Shaping an antibody against a molybdopterin synthase sulfur carrier subunit

A glycine near the end of a helix marks this site on the molybdopterin synthase sulfur carrier subunit from Chloroflexota. With no side chain to shield it, its backbone lies open to hydrogen bonds, between a patch of alanines and a charged stretch of helix.

The target sequence is: MQIRAYATLRDIMGRSTIEMAVGAGTTAGQVLARLSAGHPGLREKLWDADGQLTGFVTVLLNGRALEYLNGLDTLVADDDTMSLFPPVGGG

The starting antibody Fv is: VH: EVQLVESGGGLVQPGGSLRLSCAASGFTSRPLADNWVRQAPGKGLEWVGFIFSSRFGGTTEYSTSVKGRFTISRDNSKNTLYLQMNSLRAEDTAVYYCARETFKPGEVFWGQGTLVTVSS VL: DIQMTQSPSSLSASVGDRVTITCRASSSVNYLHWYQQKPGKAPKLLIYDVSSLESGVPSRFSGSGSGTDYTLTISSLQPEDFATYYCQQTYYFPWTFGQGTKLEIK

Structure prediction before any mutation:
């Protein structure tokens, strides 16, 4: 699948697009956790200390926000696109 | 206080098996992933693999040198990480560390290490 | 696998010296960290995400770089900086360390 970063998240991730191979049964939460492993700067933006999404980053799967899908339990496929946005105009 | 304590190291013959444990206590931040890292005597660090927290399916990743021979698992009821090592070779001789990455950025805790010696 | 090659493999320097250790990746990586290890101890994270200083690490340590070339700099060497230093990439699996740089104080 393709993960696209926008605005300041491009600098944090070091590139605008990451390719990730996913298998059957992979969830959006697993993809986000895999992106965050070994990357404390991205982890800070996505997750709080309890492992919940902060809401600072908007996560879309094929153009739809995860909250309109099954949240972190949303199943993903290898041809899906995930998009990561800073949630509101910059501060 | 936060602690990771490895145990189960010792002397084992080539082709043998050994299981290491890493007991975790005192953590306030949720774990993201638990790692095994090893260091052969007088040599550098080598990442062995990790296991994601169970809320992300508990999936594993391994280094090329151990894939197929080593298995990482966790028992959440005991808050304990395991490394099952099979088909051991002399080059697996090392101090084995466990390390926990939490959701707090930059936060990585390390155990003290346990020595595994693979020798006839 | 991504190979991480550190230079130099060892060096001796005097207290007060500026020391630079380099780390070269076999392919472009974006998640690069530096660890310090003293004899008989577990590694200690110094710098994460190329340039972010871990809490409690003195400001004389700094990191920089991009792509395949990264550096750790100690601006004014202190006696407690005697250690072996490792870079680690965490962008591609398997995660890999450099071979280490042993820093000895004269």
């Amino acid at each position: 699948m393709q993960i696209r970063a926008y605005a300041t998240l491009r600098d944090i991730m070091g590139r605008s697009t990451i390719e990730m191979a996913v298998g059957a049964g992979t969830t959006a939460g697993q993809v986000l956790a895999r992106l965050s492993a070994g990357h404390p700067g991205l982890r800070e933006k996505l997750w709080d200390a309890d492992g919940q999404l902060t809401g600072f980053v908007t996560v879309l799967l094929n153009g739809r926000a995860l909250e309109y899908l099954n949240g972190l339990d949303t199943l993903v496929a290898d041809d899906d696109t995930m998009s990561l946005f800073p949630p509101v105009g910059g501060g | 206080e936060v602690q990771l304590v490895e145990s189960g190291g010792g002397l084992v013959q080539p082709g043998g098996s050994l299981r290491l444990s890493c007991a975790a206590s005192g953590f306030t931040s949720r774990p993201l992933a638990d790692n095994w890292v090893r260091q052969a005597p007088g040599k550098g660090l080598e990442w062995v693999g990790f296991i994601f927290s169970s809320r992300f399916g508990g999936t594993t990743e391994y280094s090329t040198s151990v894939k197929g021979r080593f298995t990482i698992s966790r028992d959440n009821s005991k808050n304990t990480l395991y490394l099952q090592m099979n088909s051991l070779r002399a080059e697996d001789t090392a101090v084995y560390y466990c390390a926990r990455e939490t959701f707090k950025p930059g936060e990585v805790f390390w155990g003290q290490g346990t020595l595994v010696t693979v020798s006839s | 696998d991504i190979q991480m090659t550190q230079s130099p493999s060892s060096l001796s320097a005097s207290v007060g010296d500026r020391v630079t250790i380099t780390c070269r990746a076999s392919s472009s990586v974006n998640y690069l960290h530096w660890y310090q290890q003293k004899p008989g101890k577990a590694p200690k994270l110094l710098i994460y995400d190329v340039s972010s200083l871990e809490s409690g690490v003195p400001s004389r340590f700094s990191g920089s770089g991009s792509g395949t070339d990264y550096t750790l700099t100690i601006s004014s060497l202190q006696p407690e900086d005697f250690a072996t230093y490792y870079c680690q990439q965490t962008y591609y699996f398997p995660w890999t360390f450099g071979q280490g740089t042993k820093l000895e104080i004269k």

Numbering runs sequentially along each chain, with no antibody scheme. All structures and binding effects described here are computed, not measured.

That glycine is target Gly38, and heavy Glu101, light His33 and light Thr90 all bond to its backbone. Heavy Leu32, Phe50 and Phe52 cover target Ala37. This design is the first baseline, and a candidate replaces the baseline only by outranking it.

The first candidate combines heavy Gly57Leu with light Tyr31Ile. The glycine grazes target Gln30, while the tyrosine rests against target Met13 and His39. Predicted affinity falls. The leucine packs on Gln30 and the isoleucine keeps only His39, while heavy Arg55 loses its bond to target Asp50 and its packing on Gly51. A side chain at heavy 57 may disturb the loop it shares with Arg55.

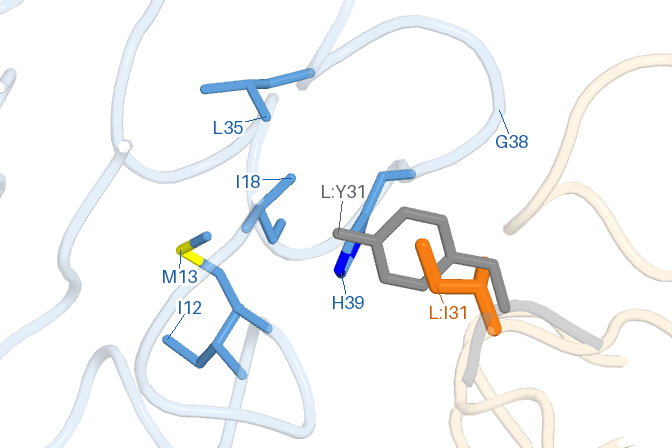
Light Tyr31Ile near target Met13 and His39, with the old side chain gray, the new one orange and target residues blue. The close-ups each come from a single predicted structure, whose polar contacts are dashed; the discussion ignores those that don't recur across predictions.

Next come light Tyr48Lys and Asp49Asn. The framework tyrosine lies against target Pro40, and the aspartate bonds to target His39 and the Gly41 backbone. The predicted effect is strongly negative, and the complex cannot be placed reliably. Lysine lacks a flat face for the proline, and the pair adds net positive charge near a basic part of the target; either could matter.

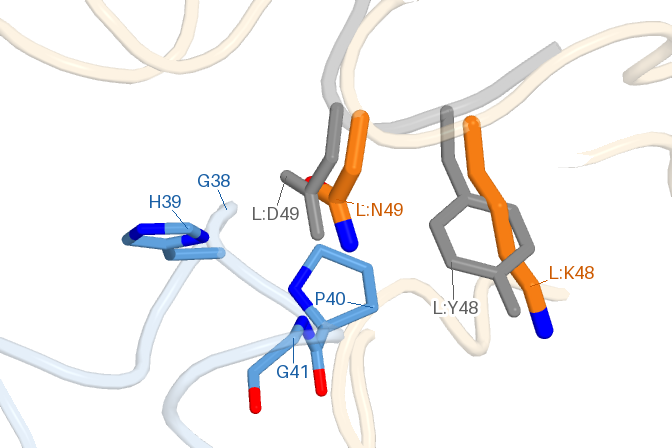
Light Tyr48Lys and Asp49Asn, laid onto the baseline pose beside target His39, Pro40 and Gly41.

Heavy Leu32Met and Phe103His are tried with light Tyr31Arg. The leucine touches target Ala33, Ser36, Ala37 and Arg43, the phenylalanine covers target Trp47, Ala49 and Gly51, and the tyrosine meets Met13 and His39. This candidate is far less likely to bind, by the model. No trustworthy pose emerges, so the cause cannot be located, though two nonpolar contacts are altered at once.

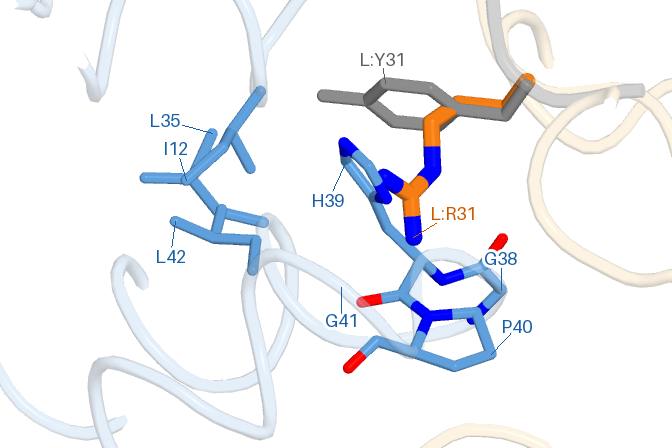
Light Tyr31Arg, laid onto the baseline pose near target Gly38, His39 and Pro40.

Heavy Pro105Val replaces a CDR-H3 residue touching target Pro40 and Glu44, while light Tyr31Ser removes the ring from Met13 and His39. The pair is computed to be unfavorable. Valine retains only Glu44. Serine bonds to the target Gly38 backbone, but heavy Glu101 and light His33 lose their bonds there, and heavy Arg55 releases target Asp50. The branched valine may fit this loop poorly.

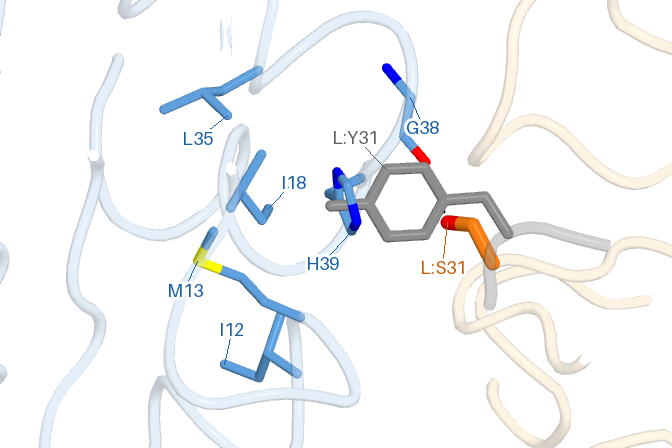
Light Tyr31Ser beside target Met13, Gly38 and His39.

In CDR-L3, light Thr90Ser, Tyr91Phe and Phe93Pro alter residues that respectively bond to target Gly38, bond to target Arg15 and lean on target Arg34. Predicted affinity falls sharply, leaving no dependable pose. Removing the tyrosine hydroxyl and constraining the backbone with proline are both plausible causes.

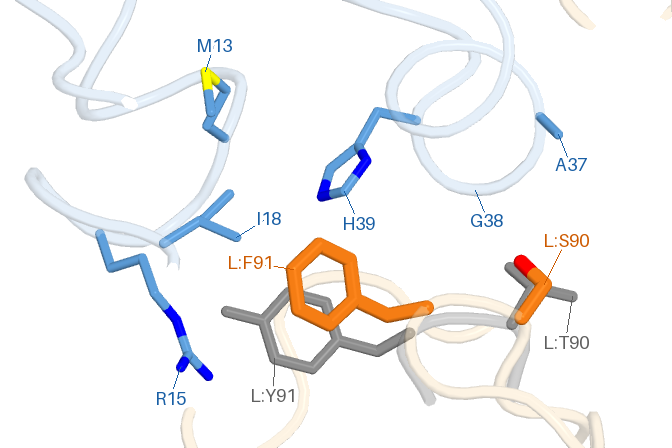
Light Thr90Ser and Tyr91Phe near target Arg15, Gly38 and His39.

Heavy Phe52Lys accompanies light Tyr48Val and Phe93Trp. The heavy ring spans target Ala33, Arg34 and Ala37, and the light rings contact target Pro40 and Arg34, respectively. The set is predicted to be severely damaging. The model settles on no clear arrangement, but lysine probably suits neither the nonpolar alanines nor the like charge of Arg34.

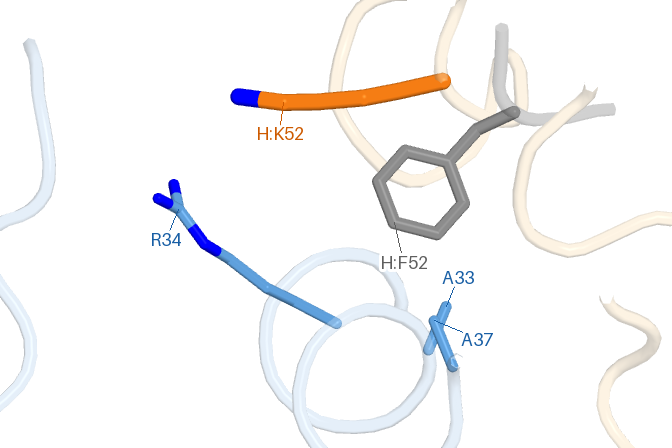
Heavy Phe52Lys, laid onto the baseline pose against target Ala33, Arg34 and Ala37.

The following candidate has heavy Arg30Leu and light Phe93Asp. The arginine touches target Asp50 and shares a backbone hydrogen bond with target Ala49; the phenylalanine packs on target Arg34. The predicted effect is negative. Leucine keeps only Asp50, and aspartate scarcely reaches Arg34, despite their opposite charges. New light-chain bonds to the backbone of target Asp11 and Met13 apparently cannot offset the lost ring packing.

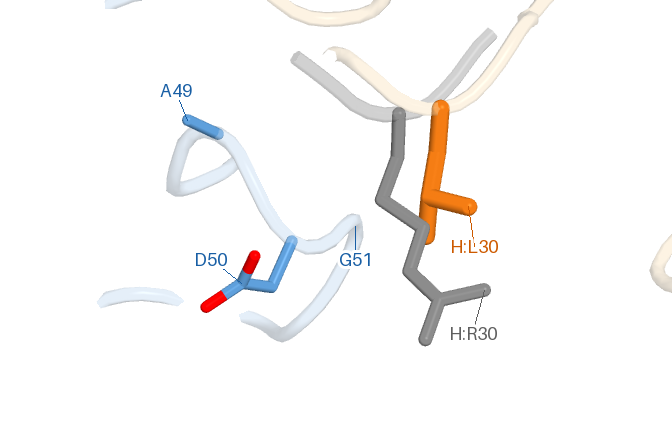
Heavy Arg30Leu beside target Ala49, Asp50 and Gly51.

Heavy Arg30Lys and Glu101Asp are then joined with light Tyr31Ser. The arginine contacts target Ala49 and Asp50, the glutamate bonds to Gly38 and forms a salt bridge with Arg43, and the tyrosine contacts Met13 and His39. Predicted affinity rises, and all three changes enter the baseline. Lysine makes little contact, but the shorter aspartate both bridges and packs on target Arg43. Serine bonds to target Gly38 and His39, taking over from light His33 and Asp49, and His33 now packs on target Pro40. Compact polar groups may fit better here, although serine also appeared in an unfavorable pair and cannot be credited alone.

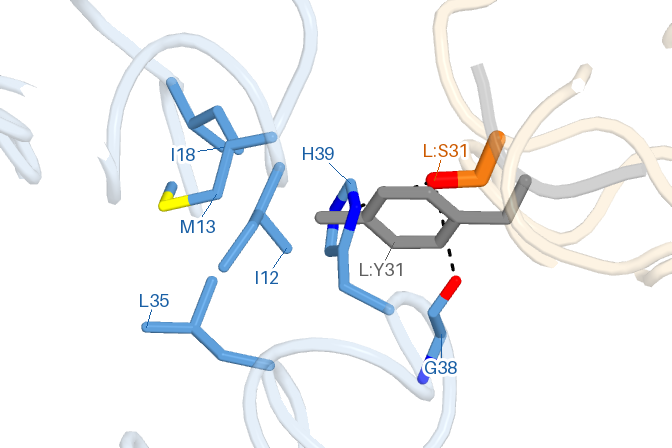
Light Tyr31Ser near target Ile12, Gly38 and His39.

Heavy Thr102Asn changes a residue whose backbone bonds to target Arg43, and light Tyr48Phe takes the hydroxyl from the ring on target Pro40. The pair is computed to be highly unfavorable. No reliable pose is found, and the known contacts do not explain so large an effect from such modest changes.

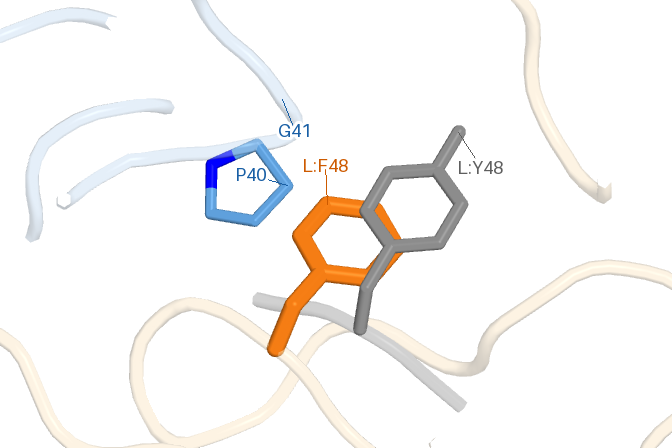
Light Tyr48Phe next to target Pro40 and Gly41.

Another candidate carries heavy Leu32Asp, Phe56Tyr and Gly106Gln. The leucine sits on target Ala33, Ser36, Ala37 and Arg43; the phenylalanine packs on target Gly29, Ala33 and Trp47, with a backbone bond to Gln30; the glycine brushes Pro40. Predicted affinity falls steeply. Aspartate bridges to Arg43 but abandons the alanines, tyrosine loses Gly29 and Gln30, and glutamine packs on Pro40. A charge beside a nonpolar patch is probably costly, and it may compete with heavy Asp101, which stops packing on Arg43.

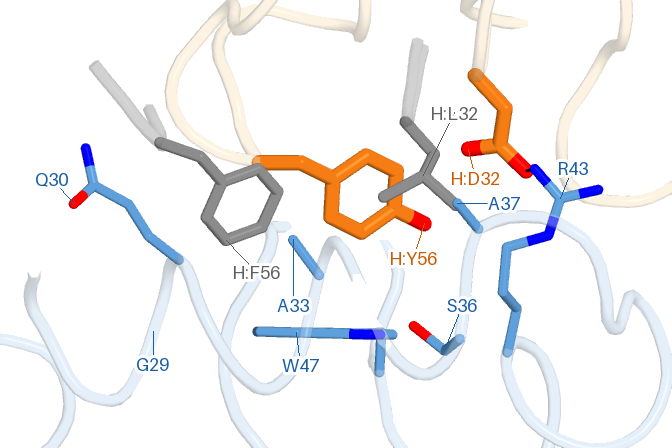
Heavy Leu32Asp and Phe56Tyr among target Gly29, Ala33, Ala37, Arg43 and Trp47.

Heavy Phe103His is combined with light Ser31Asn and Trp95Gln. These positions touch target Trp47 and Gly51, Gly38 and His39, and Ala37, respectively. By the model, the result is much less likely to bind. Histidine keeps Trp47, reaches Asp48 and Ala49, and bonds backbone to backbone with Glu44; asparagine keeps the Gly38 bond. Glutamine, however, hardly meets Ala37, and heavy Leu32 leaves it too. Uncovering this alanine is a likely cost.

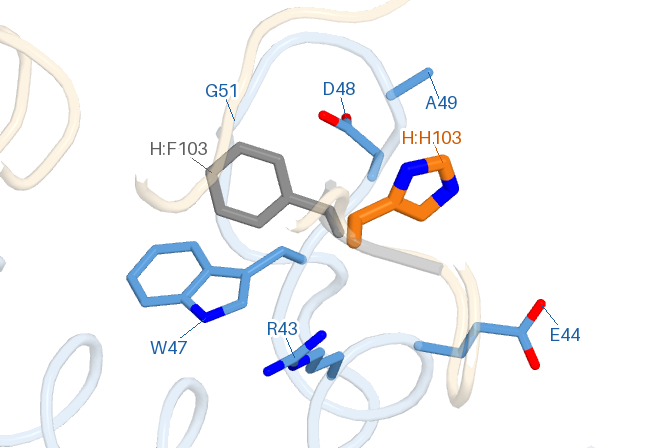
Heavy Phe103His near target Glu44, Trp47, Asp48 and Ala49.

Heavy Lys104Arg and Pro105Gly change neighbors in CDR-H3. The lysine just reaches target Arg43, and the proline packs on target Pro40 and Glu44. The pair is predicted to be advantageous and joins the baseline. Arginine packs on Glu44 and forms a salt bridge with it, while glycine makes only glancing contacts and heavy Thr102 loses its bond to Arg43. The flexible glycine may let the arginine reach its partner.

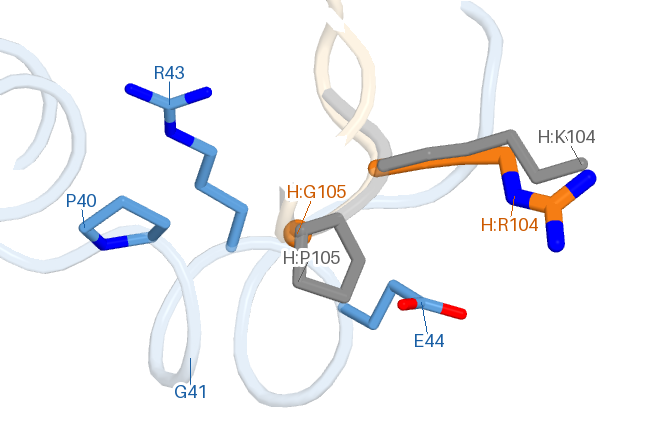
Heavy Lys104Arg and Pro105Gly beside target Pro40, Arg43 and Glu44.

Heavy Leu32Tyr and Gly106Phe put rings in place of the leucine on the target's alanine patch and the glycine near its Pro40. They are predicted to be tolerated, with no clear gain, so the baseline stays. Tyrosine holds no lasting contact, whereas phenylalanine packs on target Pro40 and Arg43, and heavy Lys30 bridges to target Asp50. Gains and losses seem to cancel.

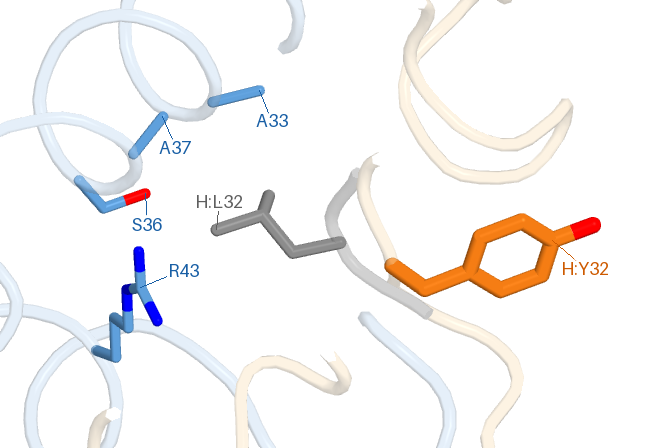
Heavy Leu32Tyr near target Ala33, Ser36, Ala37 and Arg43.

Heavy Asp101Gly removes the salt-bridge partner of target Arg43, and heavy Phe103Leu replaces the ring on target Trp47, Asp50 and Gly51. The predicted effect is negative. Glycine only skims Arg43, leucine keeps just Trp47, and heavy Arg104 lets go of target Glu44. Losing both CDR-H3 salt bridges is the likeliest reason.

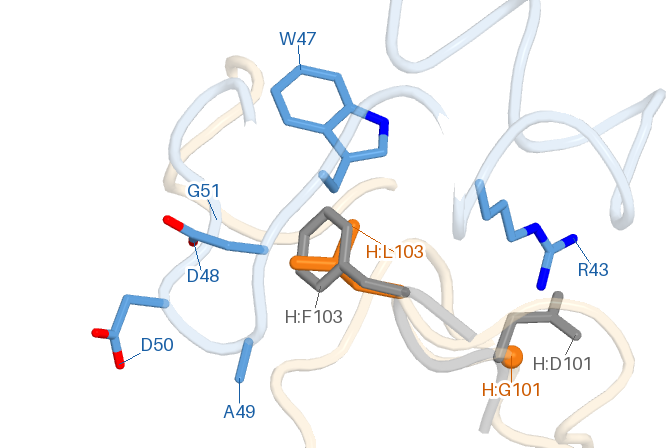
Heavy Asp101Gly and Phe103Leu near target Arg43, Trp47 and Gly51.

Heavy Thr102Ile and Gly105Arg enlarge two residues with little target contact, the first near Arg43 and the second near Pro40, Arg43 and Glu44. Predicted affinity falls. Isoleucine adds no contact, and the new arginine bonds to Arg43 through its backbone, but heavy Arg104 moves from target Glu44 to Asp48 and Ala49. Added bulk may reshape the loop at the expense of that salt bridge.

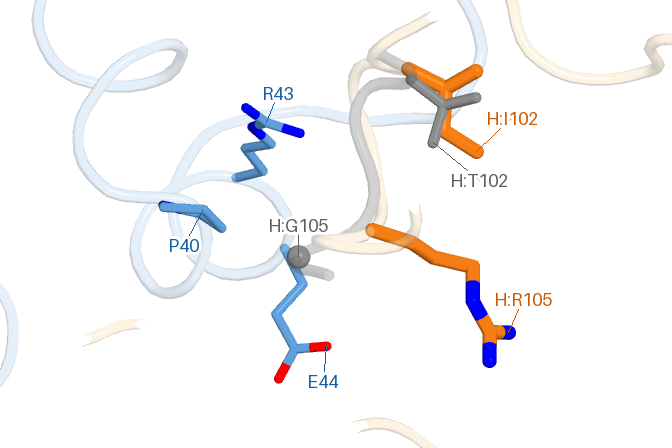
Heavy Thr102Ile and Gly105Arg beside target Pro40, Arg43 and Glu44.

Heavy Leu32Tyr and Gly106Phe return with heavy Phe103Leu, changing the residues on the target's alanine patch, near Pro40 and on Trp47, respectively. The predicted effect is neutral, and the baseline is kept. Tyrosine again lacks stable contact, phenylalanine covers target Pro40 and Arg43, and leucine shifts to target Ala37. Since the outcome is similar without Phe103Leu, that ring seems dispensable in this setting, which points to Asp101Gly as the costlier change in the earlier pair.

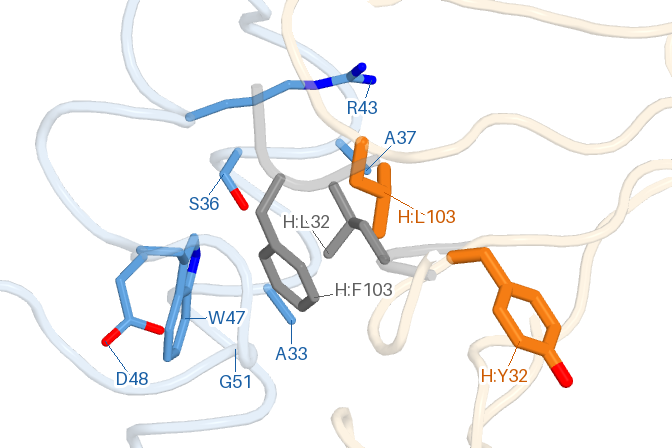
Heavy Leu32Tyr and Phe103Leu among target Ala33, Ala37, Arg43 and Trp47.

Heavy Leu32Tyr and Phe103Leu, at the alanine patch and target Trp47, are also tried with light Tyr92Asp, where the original residue has no persistent target contact. The set is computed to be strongly unfavorable. Yet the new tyrosine bonds to target Ala33, Ser36 and Ala37, leucine packs on Arg43, Trp47 and Ala49, and aspartate bridges to Arg15. These contacts do not explain the outcome; either the aspartate or the absence of heavy Phe106 could be responsible.

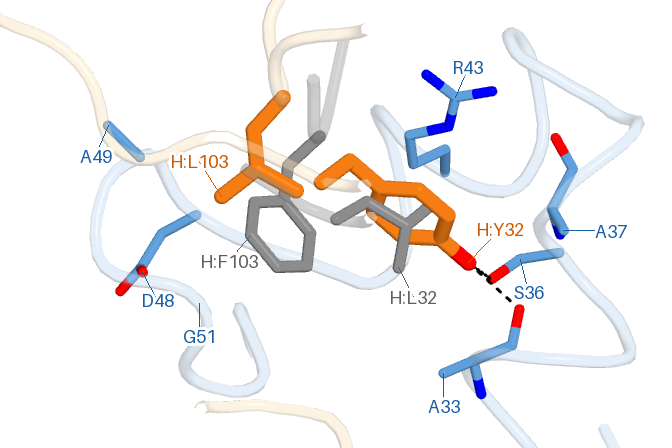
Heavy Leu32Tyr and Phe103Leu near target Ala33, Ser36, Ala37, Arg43 and Ala49.

The best design carries heavy Arg30Lys, Glu101Asp, Lys104Arg and Pro105Gly with light Tyr31Ser. Its predicted affinity is far above that of the start, and its interface is modelled with confidence.

Its sequence is: VH: EVQLVESGGGLVQPGGSLRLSCAASGFTSKPLADNWVRQAPGKGLEWVGFIFSSRFGGTTEYSTSVKGRFTISRDNSKNTLYLQMNSLRAEDTAVYYCARDTFRGGEVFWGQGTLVTVSS VL: DIQMTQSPSSLSASVGDRVTITCRASSSVNSLHWYQQKPGKAPKLLIYDVSSLESGVPSRFSGSGSGTDYTLTISSLQPEDFATYYCQQTYYFPWTFGQGTKLEIK

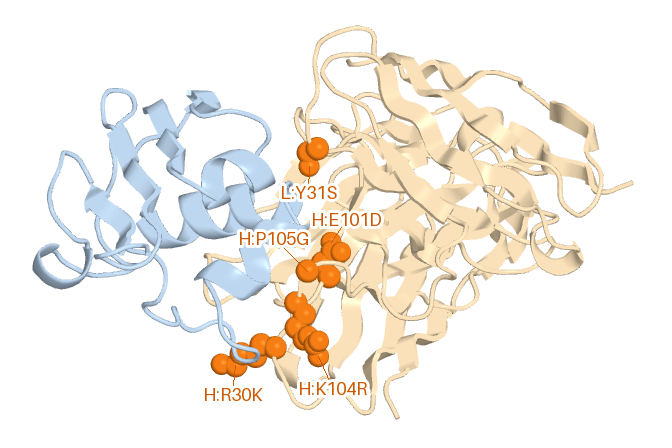
The whole final complex, with the target pale blue, the binder pale orange and side chains that differ from the start as orange spheres.

The predictions favor two adjacent charge pairs, heavy Asp101 with target Arg43 and heavy Arg104 with target Glu44, helped perhaps by glycine at heavy 105. They favor small hydroxyl side chains at light 31 and 90 for the Gly38 backbone. Nonpolar cover for the helix bearing Ala33, Arg34 and Ala37 comes from heavy Leu32, Phe50, Phe52 and Phe56 and light Phe93 and Trp95. Light Tyr48 on Pro40, light Asp49 on Gly41 and light Tyr91 on Arg15 appear worth keeping, though none was changed alone, while heavy 103 can accept leucine in at least one setting.

The predictions disfavor charged or small polar residues over the alanine patch, and changes to CDR-H3 that draw heavy Arg104 away from Glu44. A new salt bridge does not guarantee a predicted gain, particularly when it replaces nonpolar packing.